# Design review: a three-helix minibinder against a putative transcriptional regulator

## The target and its site

The target is a putative transcriptional regulator from Oscillospiraceae; the sequence used may be only one domain of it.

Target sequence: MRLSEAELEIMEQIWKLERPVTAAELAGPLQQKGWKPTTLLTFLARMAAKGALKVEKRGKQNVYTACVSSEQYRAAEAQELLTRLYSGNVKSMVAALYDGNALSGDQLNELRDWLESR

The binder is a 66-residue minibinder with three helices.

Starting binder sequence: SNNLSSREKKTLAGLAIALLSILEAKEKGEEGKLLEIVEERAKGYSPEVAKIAKDIAKNLAKKFFS

The site on the target is mostly helical and chemically mixed. Ala78, Leu81, Leu82, Leu111 and Leu115 offer greasy surface, while Glu5, Glu12, Glu71 and Glu77 supply negative charge and Arg74, Arg84 and Arg112 positive charge. The starting binder met it mainly with helices 1 and 3. On helix 1, Arg7 paired with the target's Glu5 and Glu77, and Leu15 lay against Ala78. On helix 3, Asp55 hydrogen-bonded to Ser70.

All structures and outcomes below were computed, not measured, so experiments might show something different.

## Trial 1: Asn59 to Tyr

Asn59 sat on helix 3 of the binder, against the target's Glu71 and Ala75. The substitution replaced a small polar side chain with a large aromatic one.

What Asn59 to Tyr did, basically, was boost predicted binding, and it was carried forward. Tyr59 kept both neighbors and added Gln72. The likely reason is that the larger ring covered more of the target's helix.

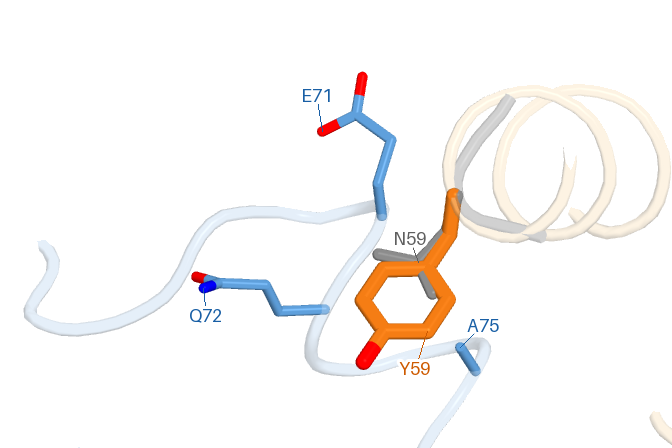
Asn59 to Tyr, with the old side chain in gray, the new one in orange and the target's Glu71, Gln72 and Ala75 in blue. Throughout, dashed lines are the polar contacts of just the one model drawn; some don't hold up in repeat predictions, and the text doesn't count them.

## Trial 2: Ile17 to Val

Ile17, on helix 1, had no steady contact with the target. The substitution trimmed one carbon from a greasy, branched side chain.

Introducing Ile17 to Val into the binder raised its predicted affinity for the target, and it joined the current lead. Val17 made no steady contact either. Elsewhere, the binder's Leu12 gained the target's Leu82, while Lys58 lost its salt bridge with Glu71. These small changes do not clearly explain the gain.

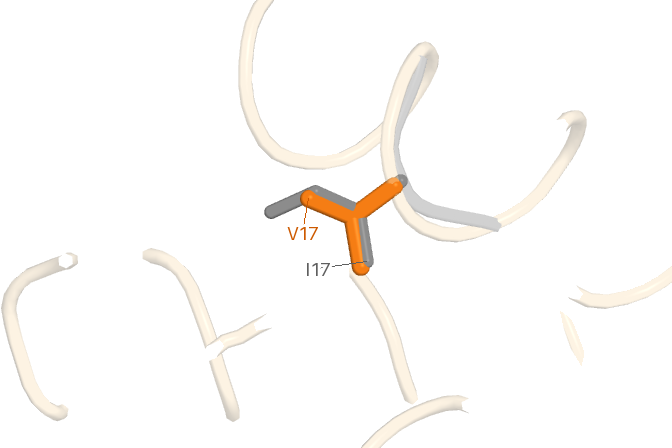
Ile17 to Val on helix 1, where no target residue is close enough to be drawn.

## Trial 3: Leu4 to Tyr, Glu27 to Met, Asp55 to Lys

Three binder residues changed together. Leu4, in the loop before helix 1, rested on the target's Leu85. Glu27, on helix 1, formed a salt bridge with Arg112. Asp55, on helix 3, hydrogen-bonded to Ser70 and lay against Ser70, Glu71 and Arg74, with its charge close to that of Glu71.

Regarding the target, the triple variant was predicted to be a far worse binder than the current lead, which stayed unchanged. The model gave no reliable placement, so new contacts cannot be read. Two acids were lost near target arginines, which may have hurt, but the trial cannot divide the blame.

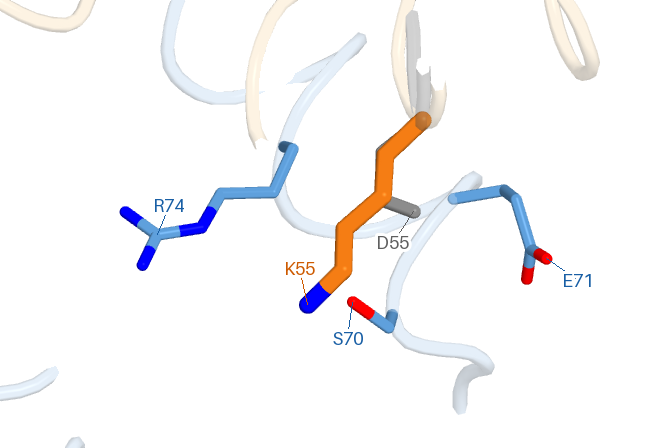
Asp55 to Lys, shown with the target's Ser70, Glu71 and Arg74.

## Trial 4: Thr11 to Asn, Leu19 to Gln, Leu60 to Val

Thr11, on helix 1, touched the target's Glu77, Ala78 and Leu81. Leu19, also on helix 1, met Leu115, and Leu60, on helix 3, met Tyr98. The set made two positions more polar and shortened a third.

Introduced into the current lead, the three substitutions produced a large predicted loss in binding, and none was kept. No trustworthy pose emerged. Reduced greasy contact is a plausible cause, though the separate contributions remain unknown.

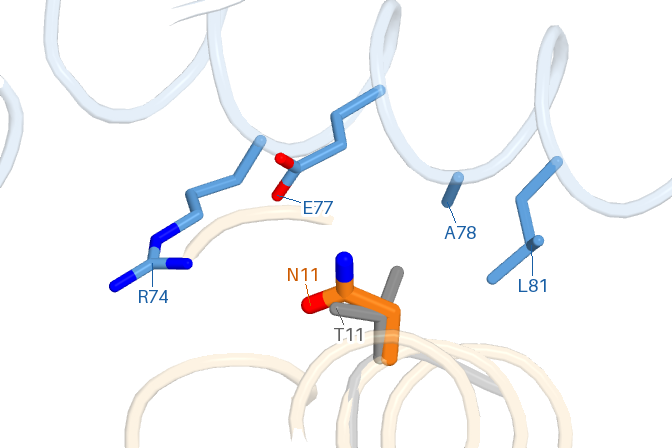
Thr11 to Asn, shown with the target's Arg74, Glu77, Ala78 and Leu81.

## Trial 5: Leu15 to Glu, Lys58 to Leu, Leu60 to Phe

Leu15, on helix 1, lay against the target's Ala78, Leu82 and Tyr98. On helix 3, Lys58 touched Glu71 and Leu60 touched Tyr98. One greasy residue became charged, one charged residue became greasy, and one leucine became aromatic.

What this combination did, basically, was sharply reduce predicted binding; the current lead stood. Glu15 kept only Ala78, Leu58 still met Glu71, and Phe60 moved from Tyr98 to Ala75. Thr11 also lost Glu77. A charge placed on greasy surface probably contributed, but the three effects were not separated.

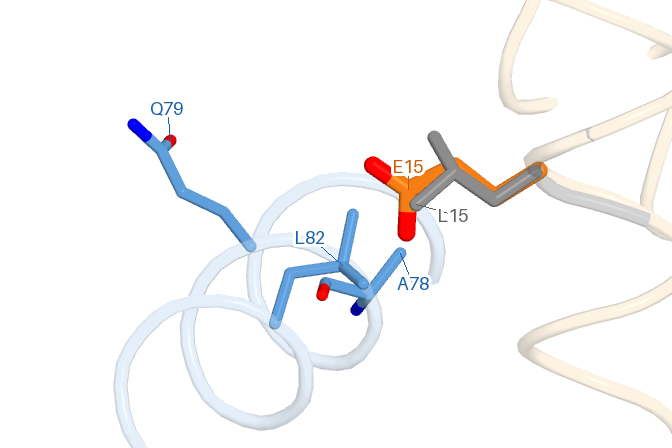
Leu15 to Glu, shown with the target's Ala78, Gln79 and Leu82.

## Trial 6: Arg7 to Glu, Leu12 to Ser, Leu20 to Ala

All three positions lie on helix 1. Arg7 formed salt bridges with the target's Glu5 and Glu77, hydrogen-bonded to Tyr73 and the backbone of Leu3, and lay against Glu5 and Leu8, with Arg74 also nearby. Leu12 covered Leu81 and Leu82. Leu20 met Arg112, Leu115 and Glu116.

Introducing the trio into the binder greatly lowered its predicted affinity for the target, so nothing was carried forward. The pose was unreliable. Reversing the charge at position 7 and shrinking two greasy side chains could each have done harm; this trial could not rank them.

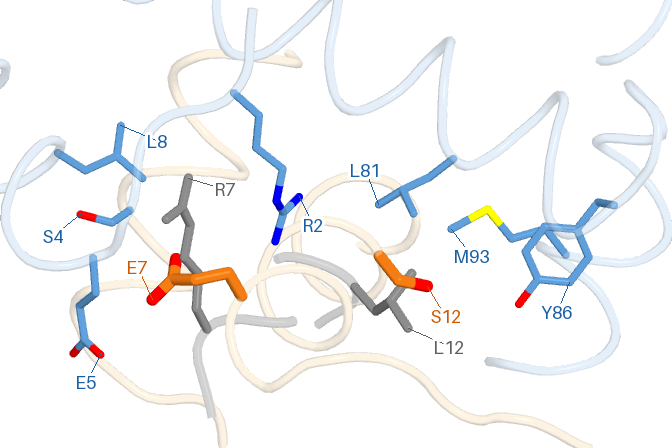
Arg7 to Glu and Leu12 to Ser, shown with target residues including Glu5, Leu8, Leu81 and Met93.

## Trial 7: Glu8 to Asp

Glu8, on helix 1, paired with the target's Arg84 and rested on Leu81. The substitution kept the negative charge but shortened the side chain.

Regarding the target, the Glu8 to Asp variant was predicted to be a worse binder than the current lead, which was retained. The pose shifted: Asp8 paired with Arg2 instead of Arg84, and Leu19 and Leu20 both lost Leu115. The shorter acid may simply have suited Arg84 less well.

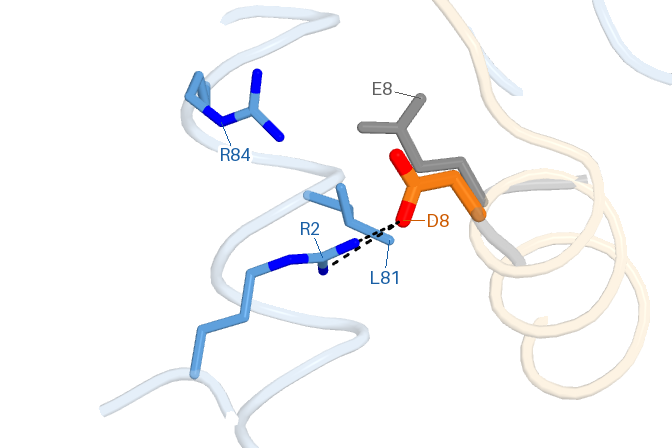
Glu8 to Asp, shown with the target's Arg2, Leu81 and Arg84.

## Trial 8: Glu31 to Pro, Ile37 to Phe, Phe64 to Gln

Glu31, in a loop, and Ile37, on helix 2, had no steady target contact. Phe64, on helix 3, lay against the target's Leu97. The last substitution exchanged an aromatic ring for a polar amide.

Introduced into the current lead, the three together produced a predicted gain in binding, and all were carried forward. Gln64 stayed against Leu97 and its side chain hydrogen-bonded to the backbone of Leu97 and Asn101. Leu23 gained Leu111, while Leu12 lost Leu82. The new hydrogen bonds may have helped, but Pro31 and Phe37 cannot be excluded as contributors.

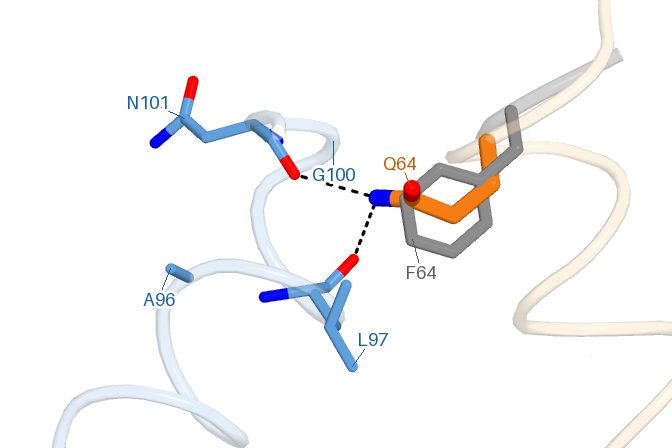
Phe64 to Gln, shown with the target's Ala96, Leu97, Gly100 and Asn101.

## Trial 9: Lys63 to Leu

Lys63, on helix 3, made only marginal contact with the target's Leu97, Tyr98 and Gly100. The substitution removed its positive charge and made it greasy.

What Lys63 to Leu did, basically, was leave predicted binding about as it was, and the current lead kept its lysine. Leu63 settled against Tyr98. Any benefit from that contact was evidently too small to show, or was offset.

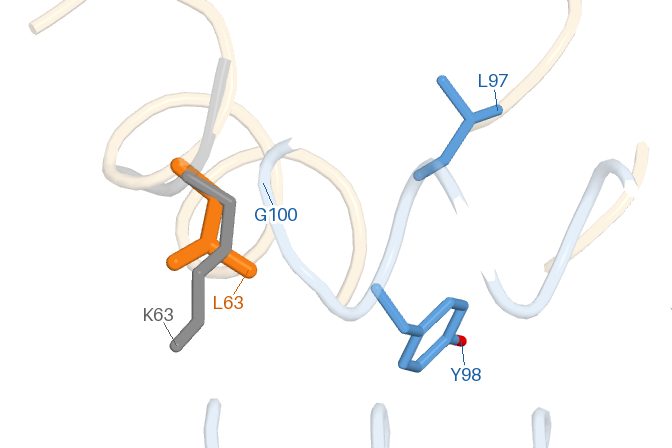
Lys63 to Leu, shown with the target's Leu97, Tyr98 and Gly100.

## Trial 10: Lys51 to Gly

Lys51, on helix 3, formed a salt bridge with the target's Glu12. Glycine removed the whole side chain.

Introducing Lys51 to Gly into the binder kept its predicted affinity for the target roughly constant; Lys51 stayed in the lead. Gly51 had no steady contact. The salt bridge therefore seems to have contributed little in the model.

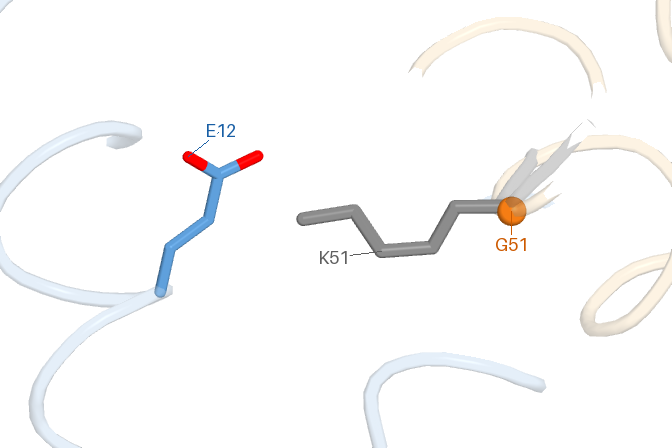
Lys51 to Gly, shown with the target's Glu12.

## Trial 11: Glu48 to Tyr

Glu48, near the start of helix 3, only grazed the target's Arg74. The substitution replaced its acid with a bulky aromatic.

Regarding the target, the Glu48 to Tyr variant was predicted to be a far worse binder than the current lead, which stayed in place. Tyr48 did gain a hydrogen bond and closer contact with Arg74, but the pose shifted. Leu19 and Leu20 lost Leu115, and Leu23 lost Leu111. The new ring's bulk may have cost more greasy contact than it gained.

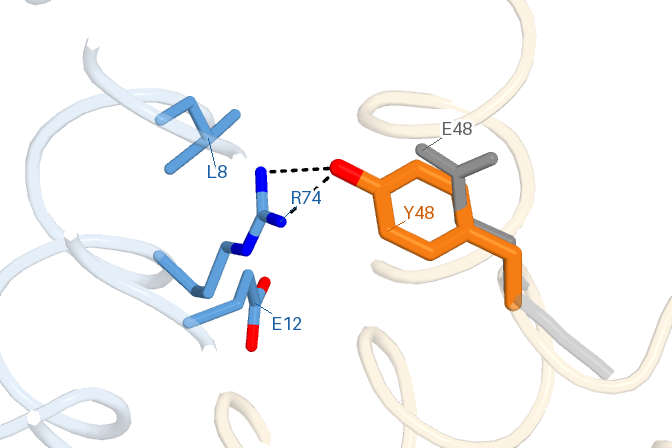
Glu48 to Tyr, shown with the target's Leu8, Glu12 and Arg74.

## Trial 12: Leu60 to His

Leu60, on helix 3, lay against the target's Tyr98. Histidine brought a more polar ring to the same position.

Introduced into the current lead, Leu60 to His produced a large predicted loss in binding and was not kept. His60 made only slight contact with Leu97 and Tyr98, and Tyr59 also lost Tyr98. A salt bridge from Lys62 to Glu71 did not compensate. The poorer greasy contact is a reasonable explanation.

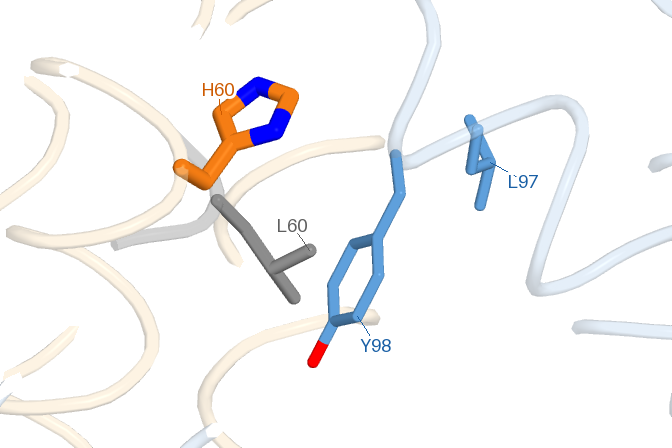
Leu60 to His, shown with the target's Leu97 and Tyr98.

## Trial 13: Arg7 to Glu

This substitution, part of Trial 6, was now tested alone. Arg7 still held its salt bridges with the target's Glu5 and Glu77 and its hydrogen bonds to Tyr73 and the backbone of Leu3.

What Arg7 to Glu did, basically, was greatly reduce predicted binding, and Arg7 remained. No dependable pose was produced. The inference is direct: a negative side chain would repel the two glutamates that arginine had paired with.

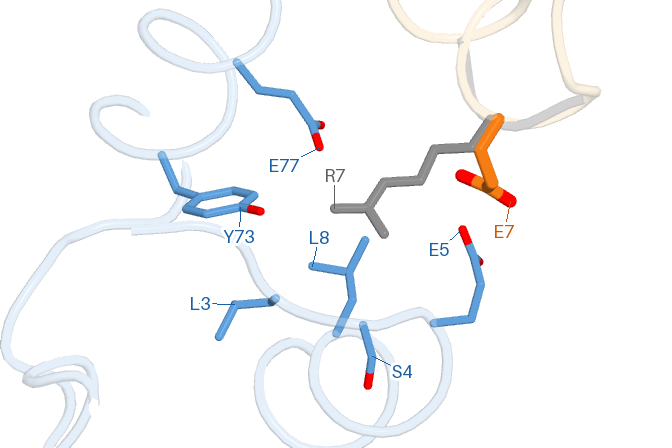
Arg7 to Glu, shown with target residues including Leu3, Glu5, Tyr73 and Glu77.

## Trial 14: Asp55 to Tyr, Ile56 to Tyr, Leu60 to Tyr

Three helix 3 residues became tyrosine. Asp55 held Ser70 by a hydrogen bond and touched Glu71 and Arg74; Ile56 also lay against Arg74, and Leu60 against Tyr98.

Introducing the three tyrosines into the binder greatly lowered its predicted affinity for the target, so the lead was unchanged. The placement was too uncertain to read. Added bulk and the lost acid are both possible causes, and they were not isolated.

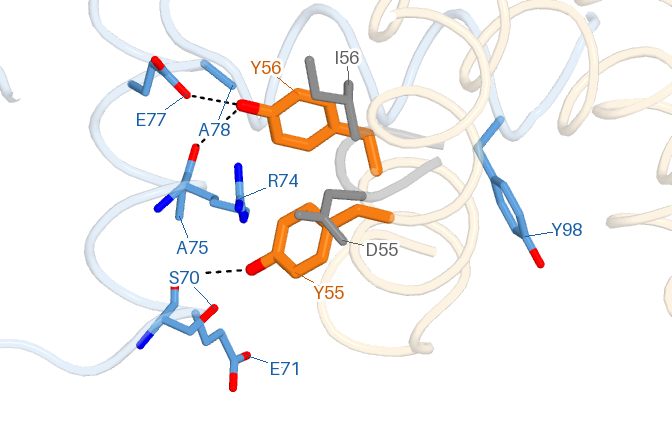
Asp55 to Tyr and Ile56 to Tyr, shown with target residues including Ser70, Glu71, Arg74 and Ala78.

## Trial 15: Asp55 to Thr

Asp55 was now changed alone. It still hydrogen-bonded to the target's Ser70 and sat beside Glu71 and Arg74. Threonine is similar in size and can hydrogen-bond, but is uncharged.

Regarding the target, the Asp55 to Thr variant was predicted to be a far worse binder than the current lead, which kept Asp55. Again, no reliable contacts could be assigned. Losing the negative charge beside Arg74 is the likeliest reason.

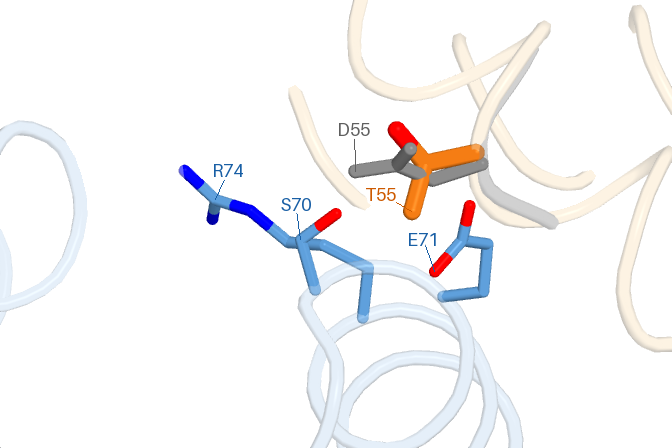
Asp55 to Thr, shown with the target's Ser70, Glu71 and Arg74.

## Trial 16: Thr11 to Tyr, Ala16 to Ile, Asp55 to Gln

On helix 1, Thr11 touched the target's Glu77, Ala78 and Leu81, and Ala16 lightly brushed Leu115. On helix 3, Asp55 kept its contacts with Ser70, Glu71 and Arg74. The set enlarged two side chains and neutralized an acid.

Introduced into the current lead, the trio produced a large predicted loss in binding, and none was adopted. The model did not yield a usable pose. The loss of Asp55 fits the preceding trial, though the two larger residues may also have contributed.

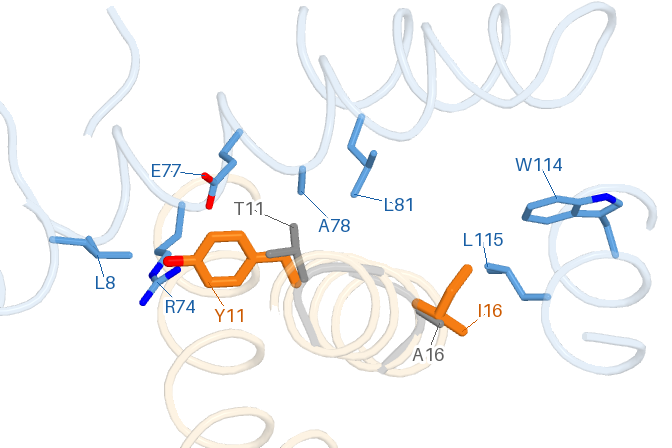
Thr11 to Tyr and Ala16 to Ile, shown with target residues including Ala78, Leu81 and Leu115.

## Trial 17: Leu15 to Ile

Leu15, on helix 1, lay against the target's Ala78 and Leu82. Isoleucine has the same number of carbons, but branches closer to the backbone.

What Leu15 to Ile did, basically, was sharply reduce predicted binding, so leucine stayed. Ile15 kept both contacts, and Ile56 even gained Ala78, while Thr11 lost Glu77. The contacts do not account for so large a drop; sensitivity to side-chain shape is only a possibility.

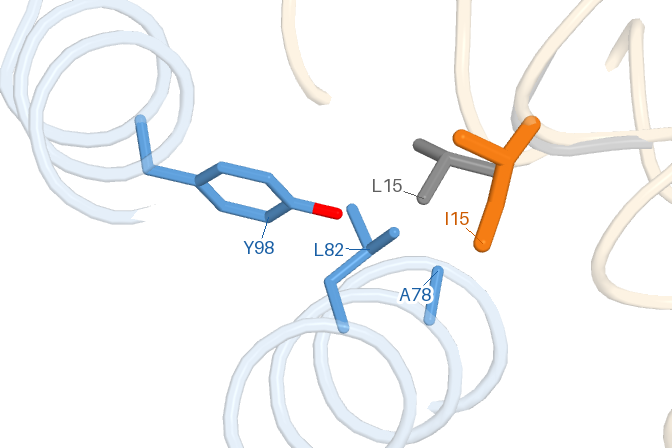
Leu15 to Ile, shown with the target's Ala78, Leu82 and Tyr98.

## Trial 18: Ser1 to Gln

Ser1, at the start of the binder, had no steady target contact. The substitution made it longer while keeping it polar.

Introducing Ser1 to Gln into the binder kept its predicted affinity for the target about the same, and Ser1 was retained. Gln1 found no steady contact, consistent with a position outside the interface.

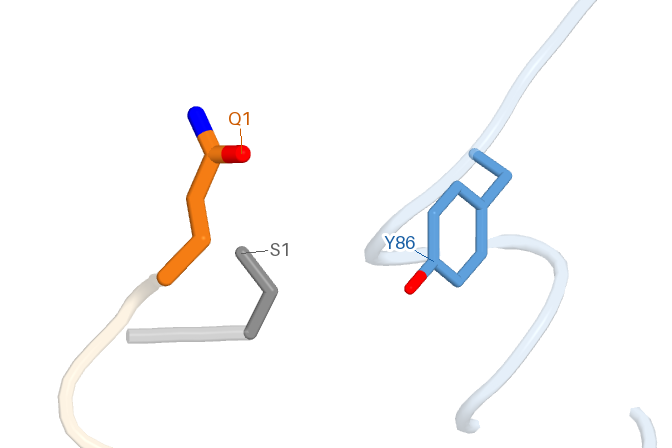
Ser1 to Gln, shown with the target's Tyr86.

## Trial 19: Glu8 to Asp, Tyr45 to Phe, Gln64 to Phe

Glu8 paired with the target's Arg84 and touched Leu81. Tyr45, in a loop, had no steady contact. Gln64 lay against Leu97 and hydrogen-bonded to the backbone of Leu97 and Asn101. The set shortened an acid, removed a hydroxyl and restored the original Phe64.

Regarding the target, the triple variant was predicted to be a far worse binder than the current lead, which remained unchanged. The pose shifted. Asp8 paired with both Arg2 and Arg84, and Phe45 reached Leu115, but Phe64 had no steady contact. Leu19, Leu20 and Leu23 also lost greasy contacts. Losing Gln64's hydrogen bonds may have mattered, but the effects were not separated.

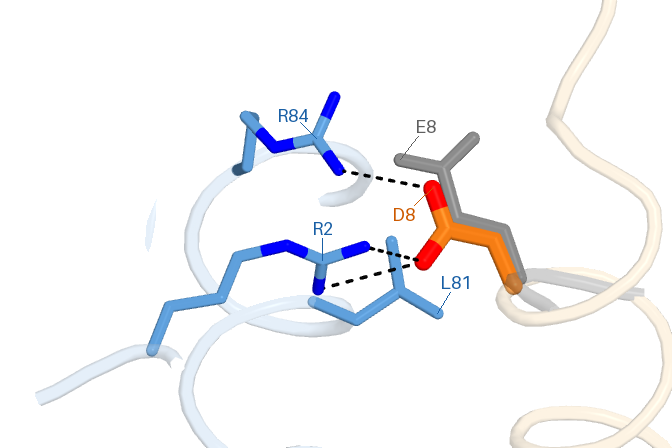
Glu8 to Asp, shown with the target's Arg2, Leu81 and Arg84.

## The final design

The overall best design was the lead from Trial 8, carrying Val17, Pro31, Phe37, Tyr59 and Gln64. It was predicted to bind far better than the starting binder.

Final binder sequence: SNNLSSREKKTLAGLAVALLSILEAKEKGEPGKLLEFVEERAKGYSPEVAKIAKDIAKYLAKKQFS

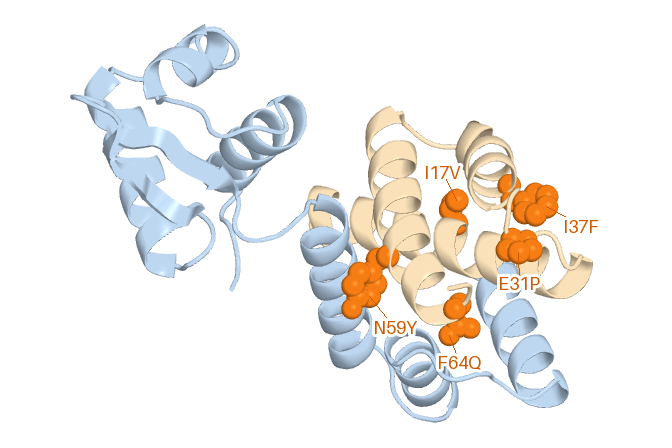
The whole final complex, with the target in pale blue, the binder in pale orange and the side chains that differ from the start as orange spheres.

## What this target wants from a binder

The predictions favored a positive side chain at binder position 7, facing the target's Glu5 and Glu77; reversing that charge alone was very costly. They favored aspartate at position 55, beside Ser70 and Arg74. Threonine failed there alone, and lysine, tyrosine and glutamine failed in combinations. Position 8 favored glutamate over the shorter aspartate.

Leucine was favored at positions 15 and 60. Isoleucine at 15 and histidine at 60 each failed alone, while other replacements failed only in company. Leu12, Leu19, Leu20 and Leu23 supplied further greasy contact. Substitutions at the first three appeared only in losing combinations, so their individual importance is less certain.

Tyrosine suited position 59, where it covered Glu71, Gln72 and Ala75, but a large aromatic at position 48 was harmful. Glutamine at 64 is a sensible choice for reaching the backbone of Leu97 and Asn101, with the caution that it was never tested alone. Valine at 17 helped for reasons the contacts do not show.

Positions 1, 51 and 63 tolerated the changes tried, leaving some freedom there. The predictions advise against reversing charge at Arg7, neutralizing Asp55, or trading the leucines at 15 and 60 for the alternatives tested. They also suggest that a new contact is worth little if it shifts the pose and pulls helix 1 away from Leu111 and Leu115.